# Design review: a minibinder for the ribonuclease P protein

The target is the protein component of ribonuclease P from Gammaproteobacteria, and the starting design is an 87-residue minibinder.

Target sequence: MPTKNKNNSLVECASLKKKNRLLDKKKFDSVFQSPSKTSDKYFTLLFCKNNKSYSRLGLVISKKKCKLAVNRNKIKRIIRESFRTNKNSLNGYDVVVLNKHTTYNGDSSMLRKSLKNHWQKIQG

Starting design: EEEEEEEEAEVEEGEGGGEYTIEMSDKQHKLLMRAIDMLVYALKNVKSEEDKEELREAMGILLSGASKREIREIIKYLKELIEEINQ

Modelled complex:
């Protein structure tokens, strides 16, 4: 069956036909199929139940021009630490965390509080 | 008019296979966040499985470090689809 996509509009993103990084690895298929979203000042999280007894984490981090790599590493470490300490209650979920620009100006306690609120929303 | 990103997204997989990380420019990231908002809305509202599959593939591209150009093309597609949904 031909699709209704004129001029192969998604195929115009040539990477759709050749995009195989996440799709070929099948690591986050559940997030792709039926994502839910929670967002606040610091983060947006995409999440979905998976068919596994464990949880998975993806991070999408903005490289702000005026910030050093050490600042990005701090944000990543805070996200990873928060995920790890909540991992048991997140089993069965794939979660992708995207930072917002404001995370570069937030102190660590505010970022951790934001993440904890998000984890609670995912858990229900 | 096309502009190439000064830096492309960098993708790293974590140890053990249960984690990945993408780093991208602030401009690319802003476009990505907009595309994700539109895509999540579209996924909740389309009826055909064909559209759902295309949206799922688009999400995979967005979350795999899509270039600025690819994100803009996805946004264009999403605008048209959302206009149909809202009819």
């Amino acid at each position: 069956m031909p699709t209704k996509n004129k001029n192969n509009s998604l195929v115009e993103c040539a990477s759709l036909k050749k995009k195989n990084r996440l799709l070929d690895k099948k690591k986050f298929d559940s997030v792709f199929q039926s994502p839910s979203k929670t967002s606040d000042k610091y983060f947006t999280l995409l999440f979905c139940k998976n068919n596994k007894s464990y949880s998975r984490l993806g991070l999408v981090i903005s490289k702000k021009k005026c910030k050093l790599a050490v600042n990005r590493n701090k944000i990543k470490r805070i996200i990873r630490e928060s995920f790890r300490t909540n991992k048991n209650s997140l089993n069965g979920y794939d979660v992708v965390v995207l930072n917002k620009h404001t995370t570069y100006n937030g102190d660590s306690s505010m970022l951790r509080k934001s993440l904890k609120n998000h984890w609670q929303k995912i858990q229900g | 008019e096309e502009e190439e990103e000064e830096e492309e997204a960098e993708v790293e997989e974590g140890e053990g296979g249960g984690e990945y990380t993408i780093e991208m420019s602030d401009k690319q990231h802003k476009l990505l966040m907009r595309a994700i908002d539109m895509l999540v809305y579209a996924l909740k509202n389309v009826k055909s499985e064909e559209d759902k599959e295309e949206l799922r593939e688009a999400m995979g591209i967005l979350l795999s470090g899509a270039s600025k150009r690819e994100i803009r093309e996805i946004i264009k597609y999403l605008k048209e689809l959302i206009e149909e949904i809202n009819q």

The binder's second strand pairs with the target strand running from L57 to K63. Along it, binder E19 forms a salt bridge with target R80, and binder E23 with target R72 and K76. Binder helices 2 and 3 cover a largely hydrophobic surface including target F32, L46 and L98, while helix 4 rests against target L10 and C13.

All structures here, and all reported gains, losses and ties, are computational estimates rather than measurements.

## 1. M24S and R56L

Predicted affinity following the binder swaps M24S and R56L turns out lower. Serine keeps the backbone hydrogen bonds to target I61 and K63 but gives up methionine's contact with target V60. Leucine still touches target F32 but no longer Q33. Either shortened side chain could be responsible.

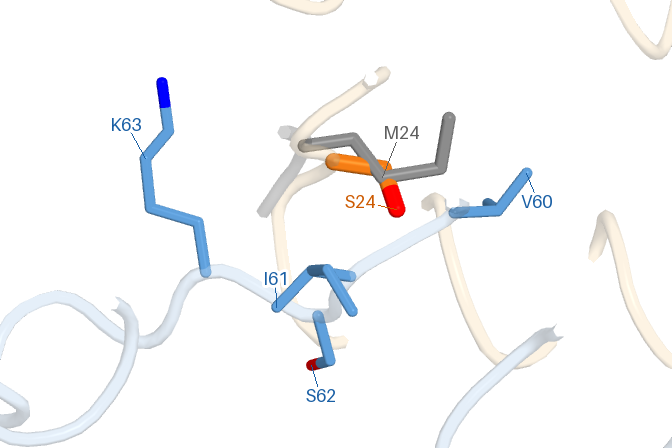
M24S near target V60, I61, S62 and K63, with the old side chain gray, the new one orange and target residues blue. Dashes in these pictures mark polar contacts in a single prediction; some don't hold up in repeat predictions, and the text doesn't count them.

## 2. E19K and S25T

This mutant carries E19K and S25T, and is predicted to bind far more loosely than the best design so far. It has no reliable modelled placement. Binder S25 only grazed the target, whereas E19 paired with target R80, so putting a positive charge beside that arginine is the likelier cause.

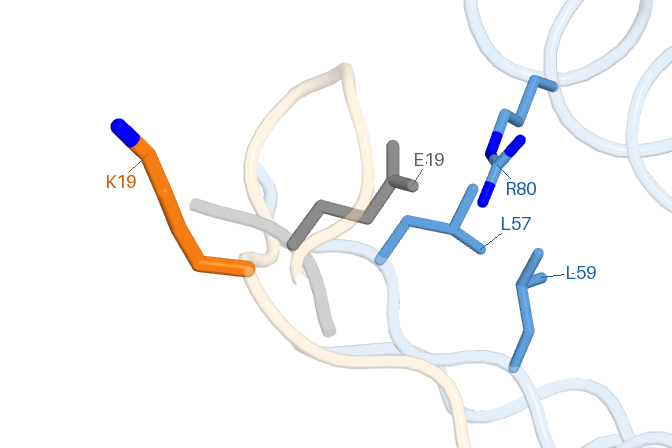
E19K with target L57, L59 and R80.

## 3. D26E and H29F

With D26E and H29F, the binder is expected to hold the target about as before. Phenylalanine lies against target V60, S62, L98 and N99, but loses histidine's hydrogen bond to the N99 backbone. Binder residue 26 trades its hydrogen bond to target S62 for a backbone one with K63, and the binder settles differently. Gains and losses may cancel, and neither swap is kept.

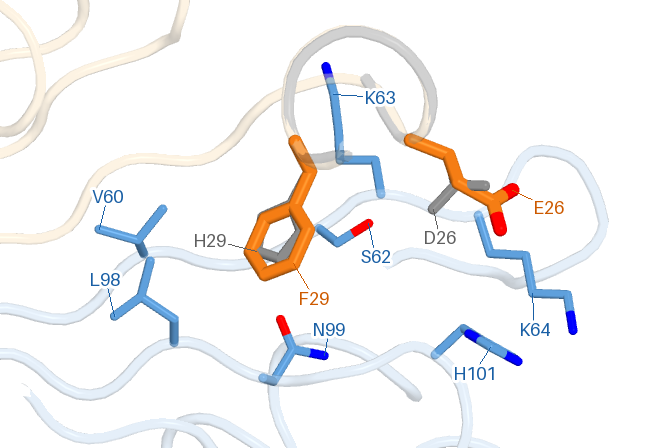
H29F and D26E near target V60, S62, K63, L98 and N99.

## 4. E50G and G60Y

E50G and G60Y, compared with the best design so far, produce tighter predicted binding. On binder helix 3, G60 scarcely reached target F32. Tyrosine fills the space among target R21, K25 and F32 and hydrogen-bonds to the L23 backbone. Binder position 50 makes no lasting contact either way, so the tyrosine probably drives the gain. Both swaps are carried forward.

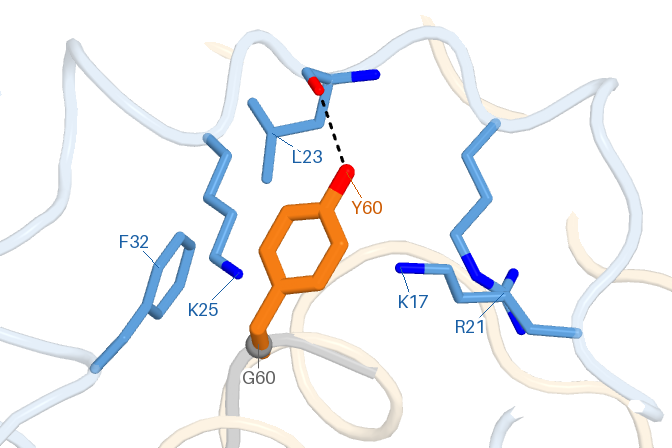
G60Y among target R21, L23, K25 and F32.

## 5. G18V, E19D and I36V

The mutant bearing G18V, E19D and I36V underperforms the best design so far in predicted binding. Binder V18 now touches target L59 and R80, while D19 takes over the backbone bond to target L57 and has no salt bridge with R80. Binder Y20 loses its own bond to L57, suggesting disturbed strand pairing. Binder V36 retains the contact with target L46.

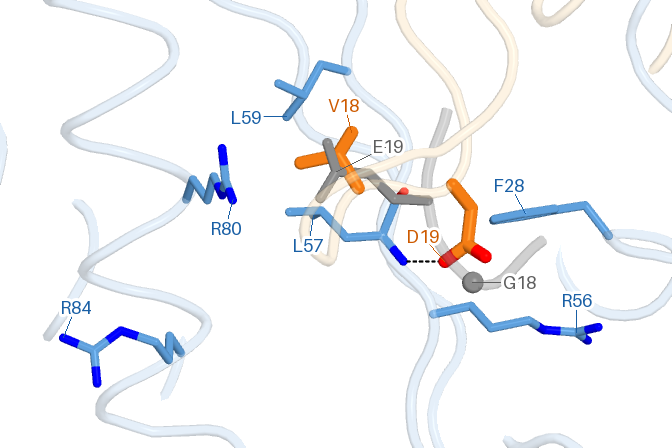
E19D and G18V near target F28, R56, L57, L59 and R80.

## 6. T21W and R56D

Computed affinity after T21W and R56D comes out lower. On the pairing strand, tryptophan keeps the contact with target L59 and reaches K76, but drops threonine's hydrogen bond to R80. Binder D56 stays against target Q33, its hydrogen bond moving from that residue's backbone to S34's. Added bulk or reversed charge could be the cost.

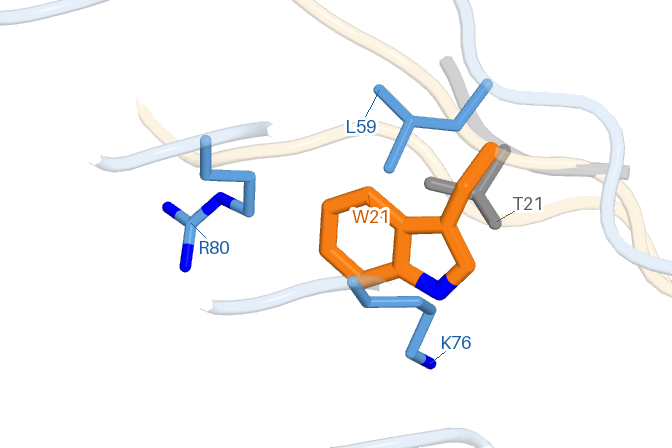
T21W beside target L59, K76 and R80.

## 7. G18W and D26L

Here the swaps are G18W and D26L, giving a looser predicted binder than the best design so far. Tryptophan preserves the loop's backbone bond to target L57 but adds no packing. Leucine, in helix 2, loses the hydrogen bonds to target S62 and K63 and hardly touches that polar patch, which plausibly explains the decline.

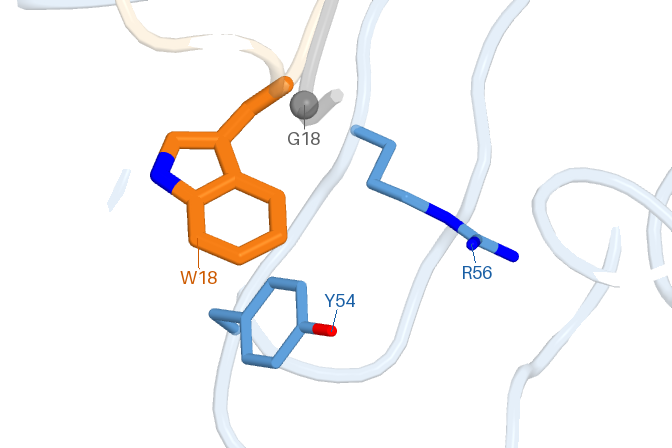
G18W near target Y54 and R56.

## 8. G18V and H29L

With G18V and H29L, the binder is expected to bind less avidly. Valine keeps the backbone bond to target L57 and adds contact with target Y54 and R56. Leucine touches only target S62, giving up the hydrogen bond to N99 without phenylalanine's broader coverage. That may be the cost, though every mutant replacing binder G18 has also fallen behind.

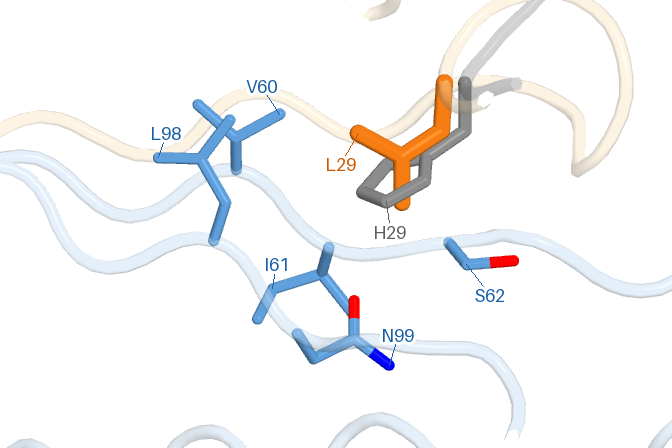
H29L near target V60, S62, L98 and N99.

## 9. M24S and A66M

M24S together with A66M produces much looser predicted binding than the best design so far. Serine again loses contact with target V60, and binder M33 again leaves target T44. The new loop methionine, like the alanine before it, only brushes target R21. Two setbacks involving M24S suggest that M24 is useful, but the contacts do not explain a drop this large.

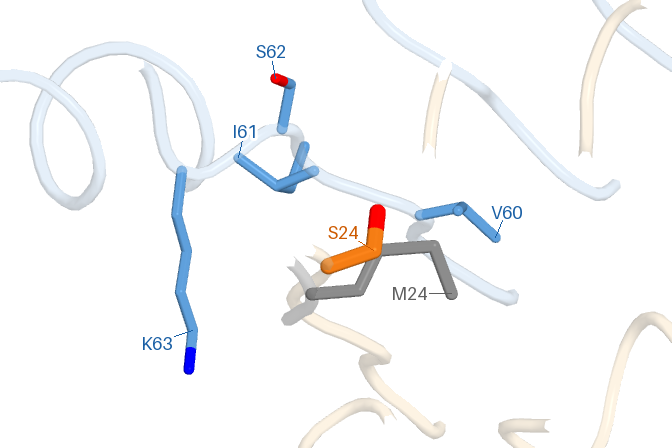
M24S beside target V60, I61, S62 and K63.

## 10. I22V and E54N

The mutant bearing I22V and E54N outperforms the best design so far in predicted binding. Valine, a good strand former, preserves the backbone bonds to target L59 and I61 and the contact with V60. Binder residue 54 remains on the fringe near target L10. The contacts offer no clear reason for the gain. Both swaps are kept.

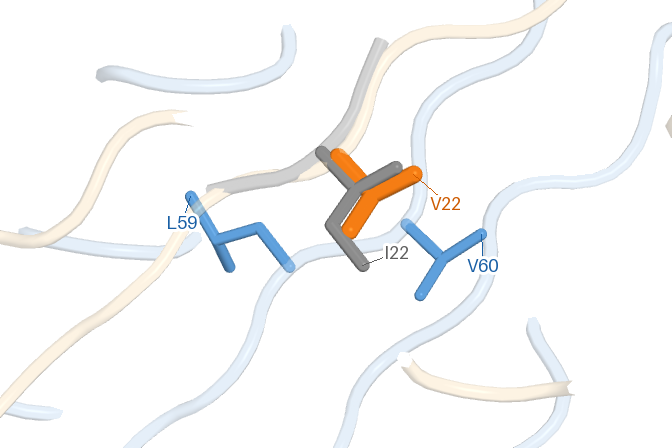
I22V against target L59 and V60.

## 11. Y20L and R56Y

Predicted affinity following Y20L and R56Y turns out far lower. Leucine maintains the strand pairing and touches target L23 and F28, but misses G58, where the absence of a side chain may leave room for a ring. Binder Y56 retains target Q33 but loses F32. Both losses could contribute.

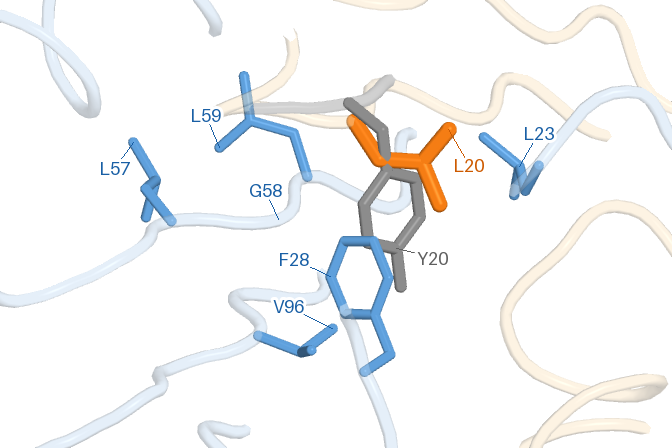
Y20L near target L23, F28, L57, G58 and L59.

## 12. D26E and H29F

D26E and H29F are evaluated again, and the result is a tighter predicted binder than the best design so far. Phenylalanine once more covers target V60, S62, L98 and N99, a good seat for a flat nonpolar ring. Binder E26 exchanges the hydrogen bonds to target S62 and K63 for contact with H101. Elsewhere, binder E70 gains a salt bridge to target K19. The same pair tied earlier, so its value seems to depend on the swaps adopted since. Both are carried forward.

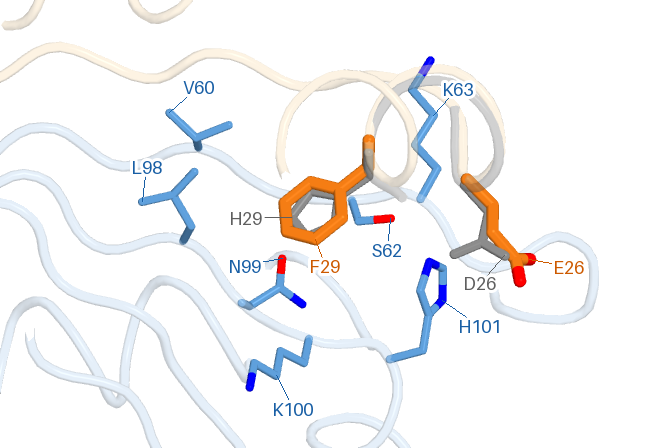
H29F and D26E near target V60, S62, L98, N99 and H101.

## 13. N54A, E57D and M59E

With N54A, E57D and M59E, the binder is expected to bind far less avidly. Binder position 54 stays peripheral, and D57 preserves the salt bridge to target K25. M59E puts a carboxylate against target F32, a poor substitute for nonpolar methionine and the leading suspect. Binder E70 also loses its salt bridge, and binder R69 comes close to the like charge of target K17.

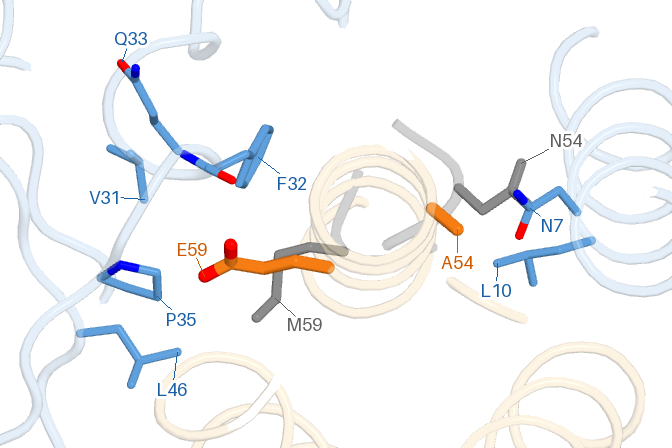
M59E and N54A with target N7, L10, V31 and F32.

## 14. E13V, T21V and Y77W

E13V, T21V and Y77W, set against the best design so far, produce tighter predicted binding. Binder V13 stays on target L22 without the salt bridge to K27, and V21 stays on target L59 without the hydrogen bond to R80. In helix 4, tryptophan meets target S9 and C13, where tyrosine met L10. Better nonpolar matching may outweigh the lost polar contacts, so the missing R80 bond need not explain the T21W result. All three swaps are kept.

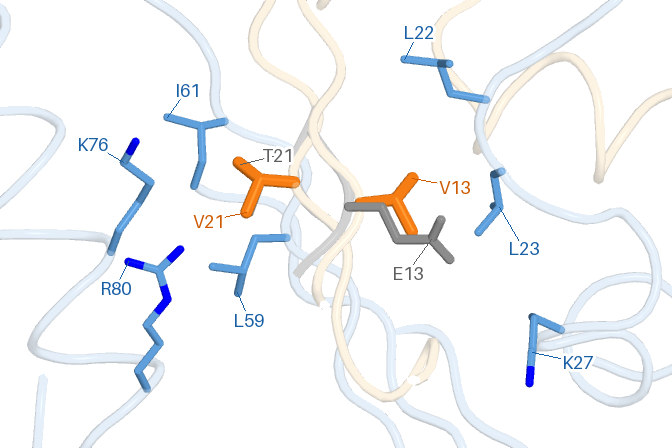
T21V and E13V near target L22, K27, L59 and R80.

## 15. E19H and V40A

The mutant bearing E19H and V40A falls far short of the best design so far in predicted binding. Histidine touches target L57 but abandons the salt bridge to R80. Alanine loses valine's faint contact with target P35, which binder L43 also leaves. As with lysine and aspartate at binder position 19, the decline fits a need for glutamate's charge and reach.

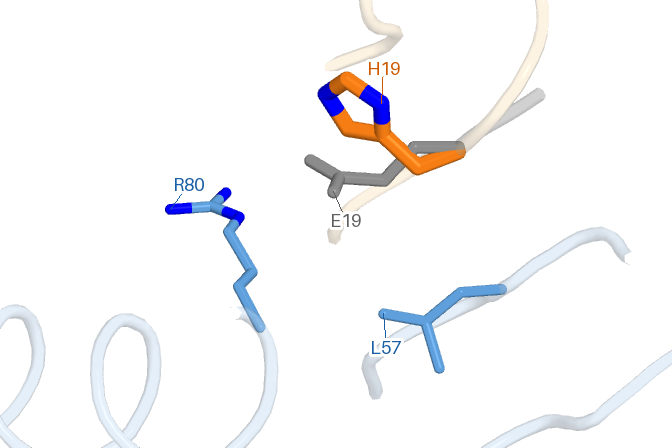
E19H with target L57 and R80.

## 16. G17M and E73A

Computed affinity following G17M and E73A is much lower. Neither binder position has more than glancing contact before or after. Elsewhere, binder R56 loses a salt bridge to target D29, and binder I74 leaves target L16. The loop may need glycine's flexibility, but the direct contacts do not account for the result.

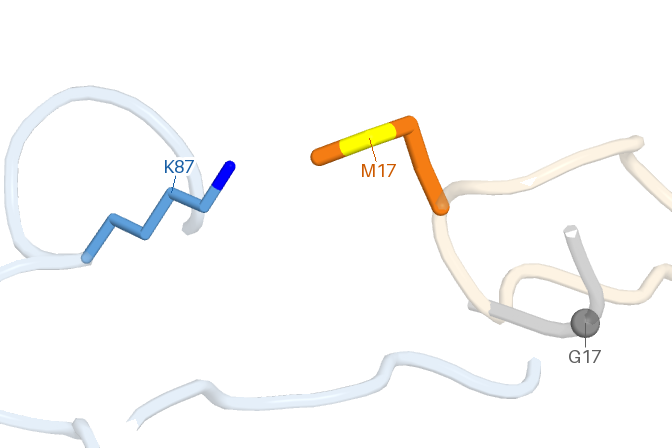
G17M near target K87, with the old binder overlaid on the new pose.

## 17. I36P and E57P

This mutant carries I36P and E57P, and is predicted to bind far more loosely than the best design so far. No dependable complex emerges. Binder I36 rested on target L46, and binder E57 paired with target K25. Proline lacks a backbone amide hydrogen, so it probably disrupts both helices as well as removing those contacts.

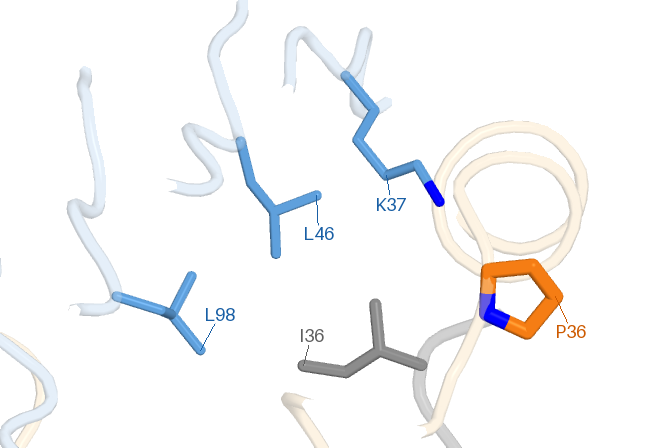
I36P near target K37, L46 and L98, with the mutant overlaid on the earlier design's pose.

## What this target wants

The overall best is mutant 14, which accumulates E13V, T21V, I22V, D26E, H29F, E50G, E54N, G60Y and Y77W. It is predicted to bind far better than the start, with a confidently modelled interface.

Final design: EEEEEEEEAEVEVGEGGGEYVVEMSEKQFKLLMRAIDMLVYALKNVKSEGDKENLREAMYILLSGASKREIREIIKWLKELIEEINQ

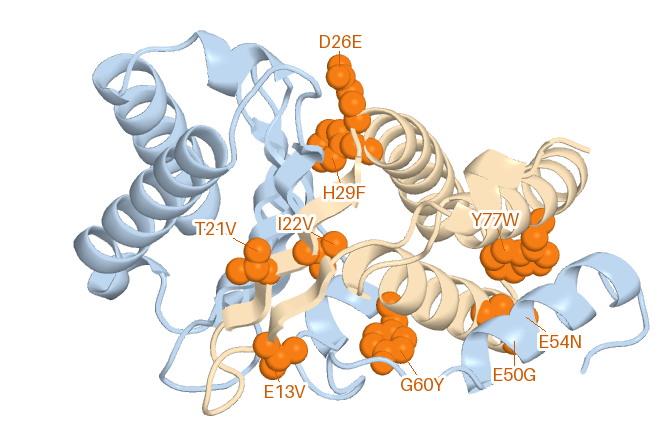
The final complex, with the target pale blue, the binder pale orange and side chains that differ from the start shown as orange spheres.

The predictions favor a binder whose residues 18 to 24 pair with target L57 to K63. That stretch does best with glutamate at 19 for target R80, an aromatic at 20 near target F28 and G58, compact valines at 21 and 22, and methionine at 24.

On the binder's helices, they favor rings that fill open space: F29 by target V60 and L98, Y60 between target R21 and F32, and W77 by target S9 and C13. Nonpolar I36, M59 and L63 cover target L46 and F32. Around these, binder E23, D37, E57 and E70 meet the target's lysines and arginines, while binder R56 reaches target D29.

The predictions argue against replacing binder G17, G18, E19 or R56, shrinking M24, placing charge at 59 against target F32, or putting proline in the contact helices. Every swap was tested alongside others, so these individual preferences remain inferences.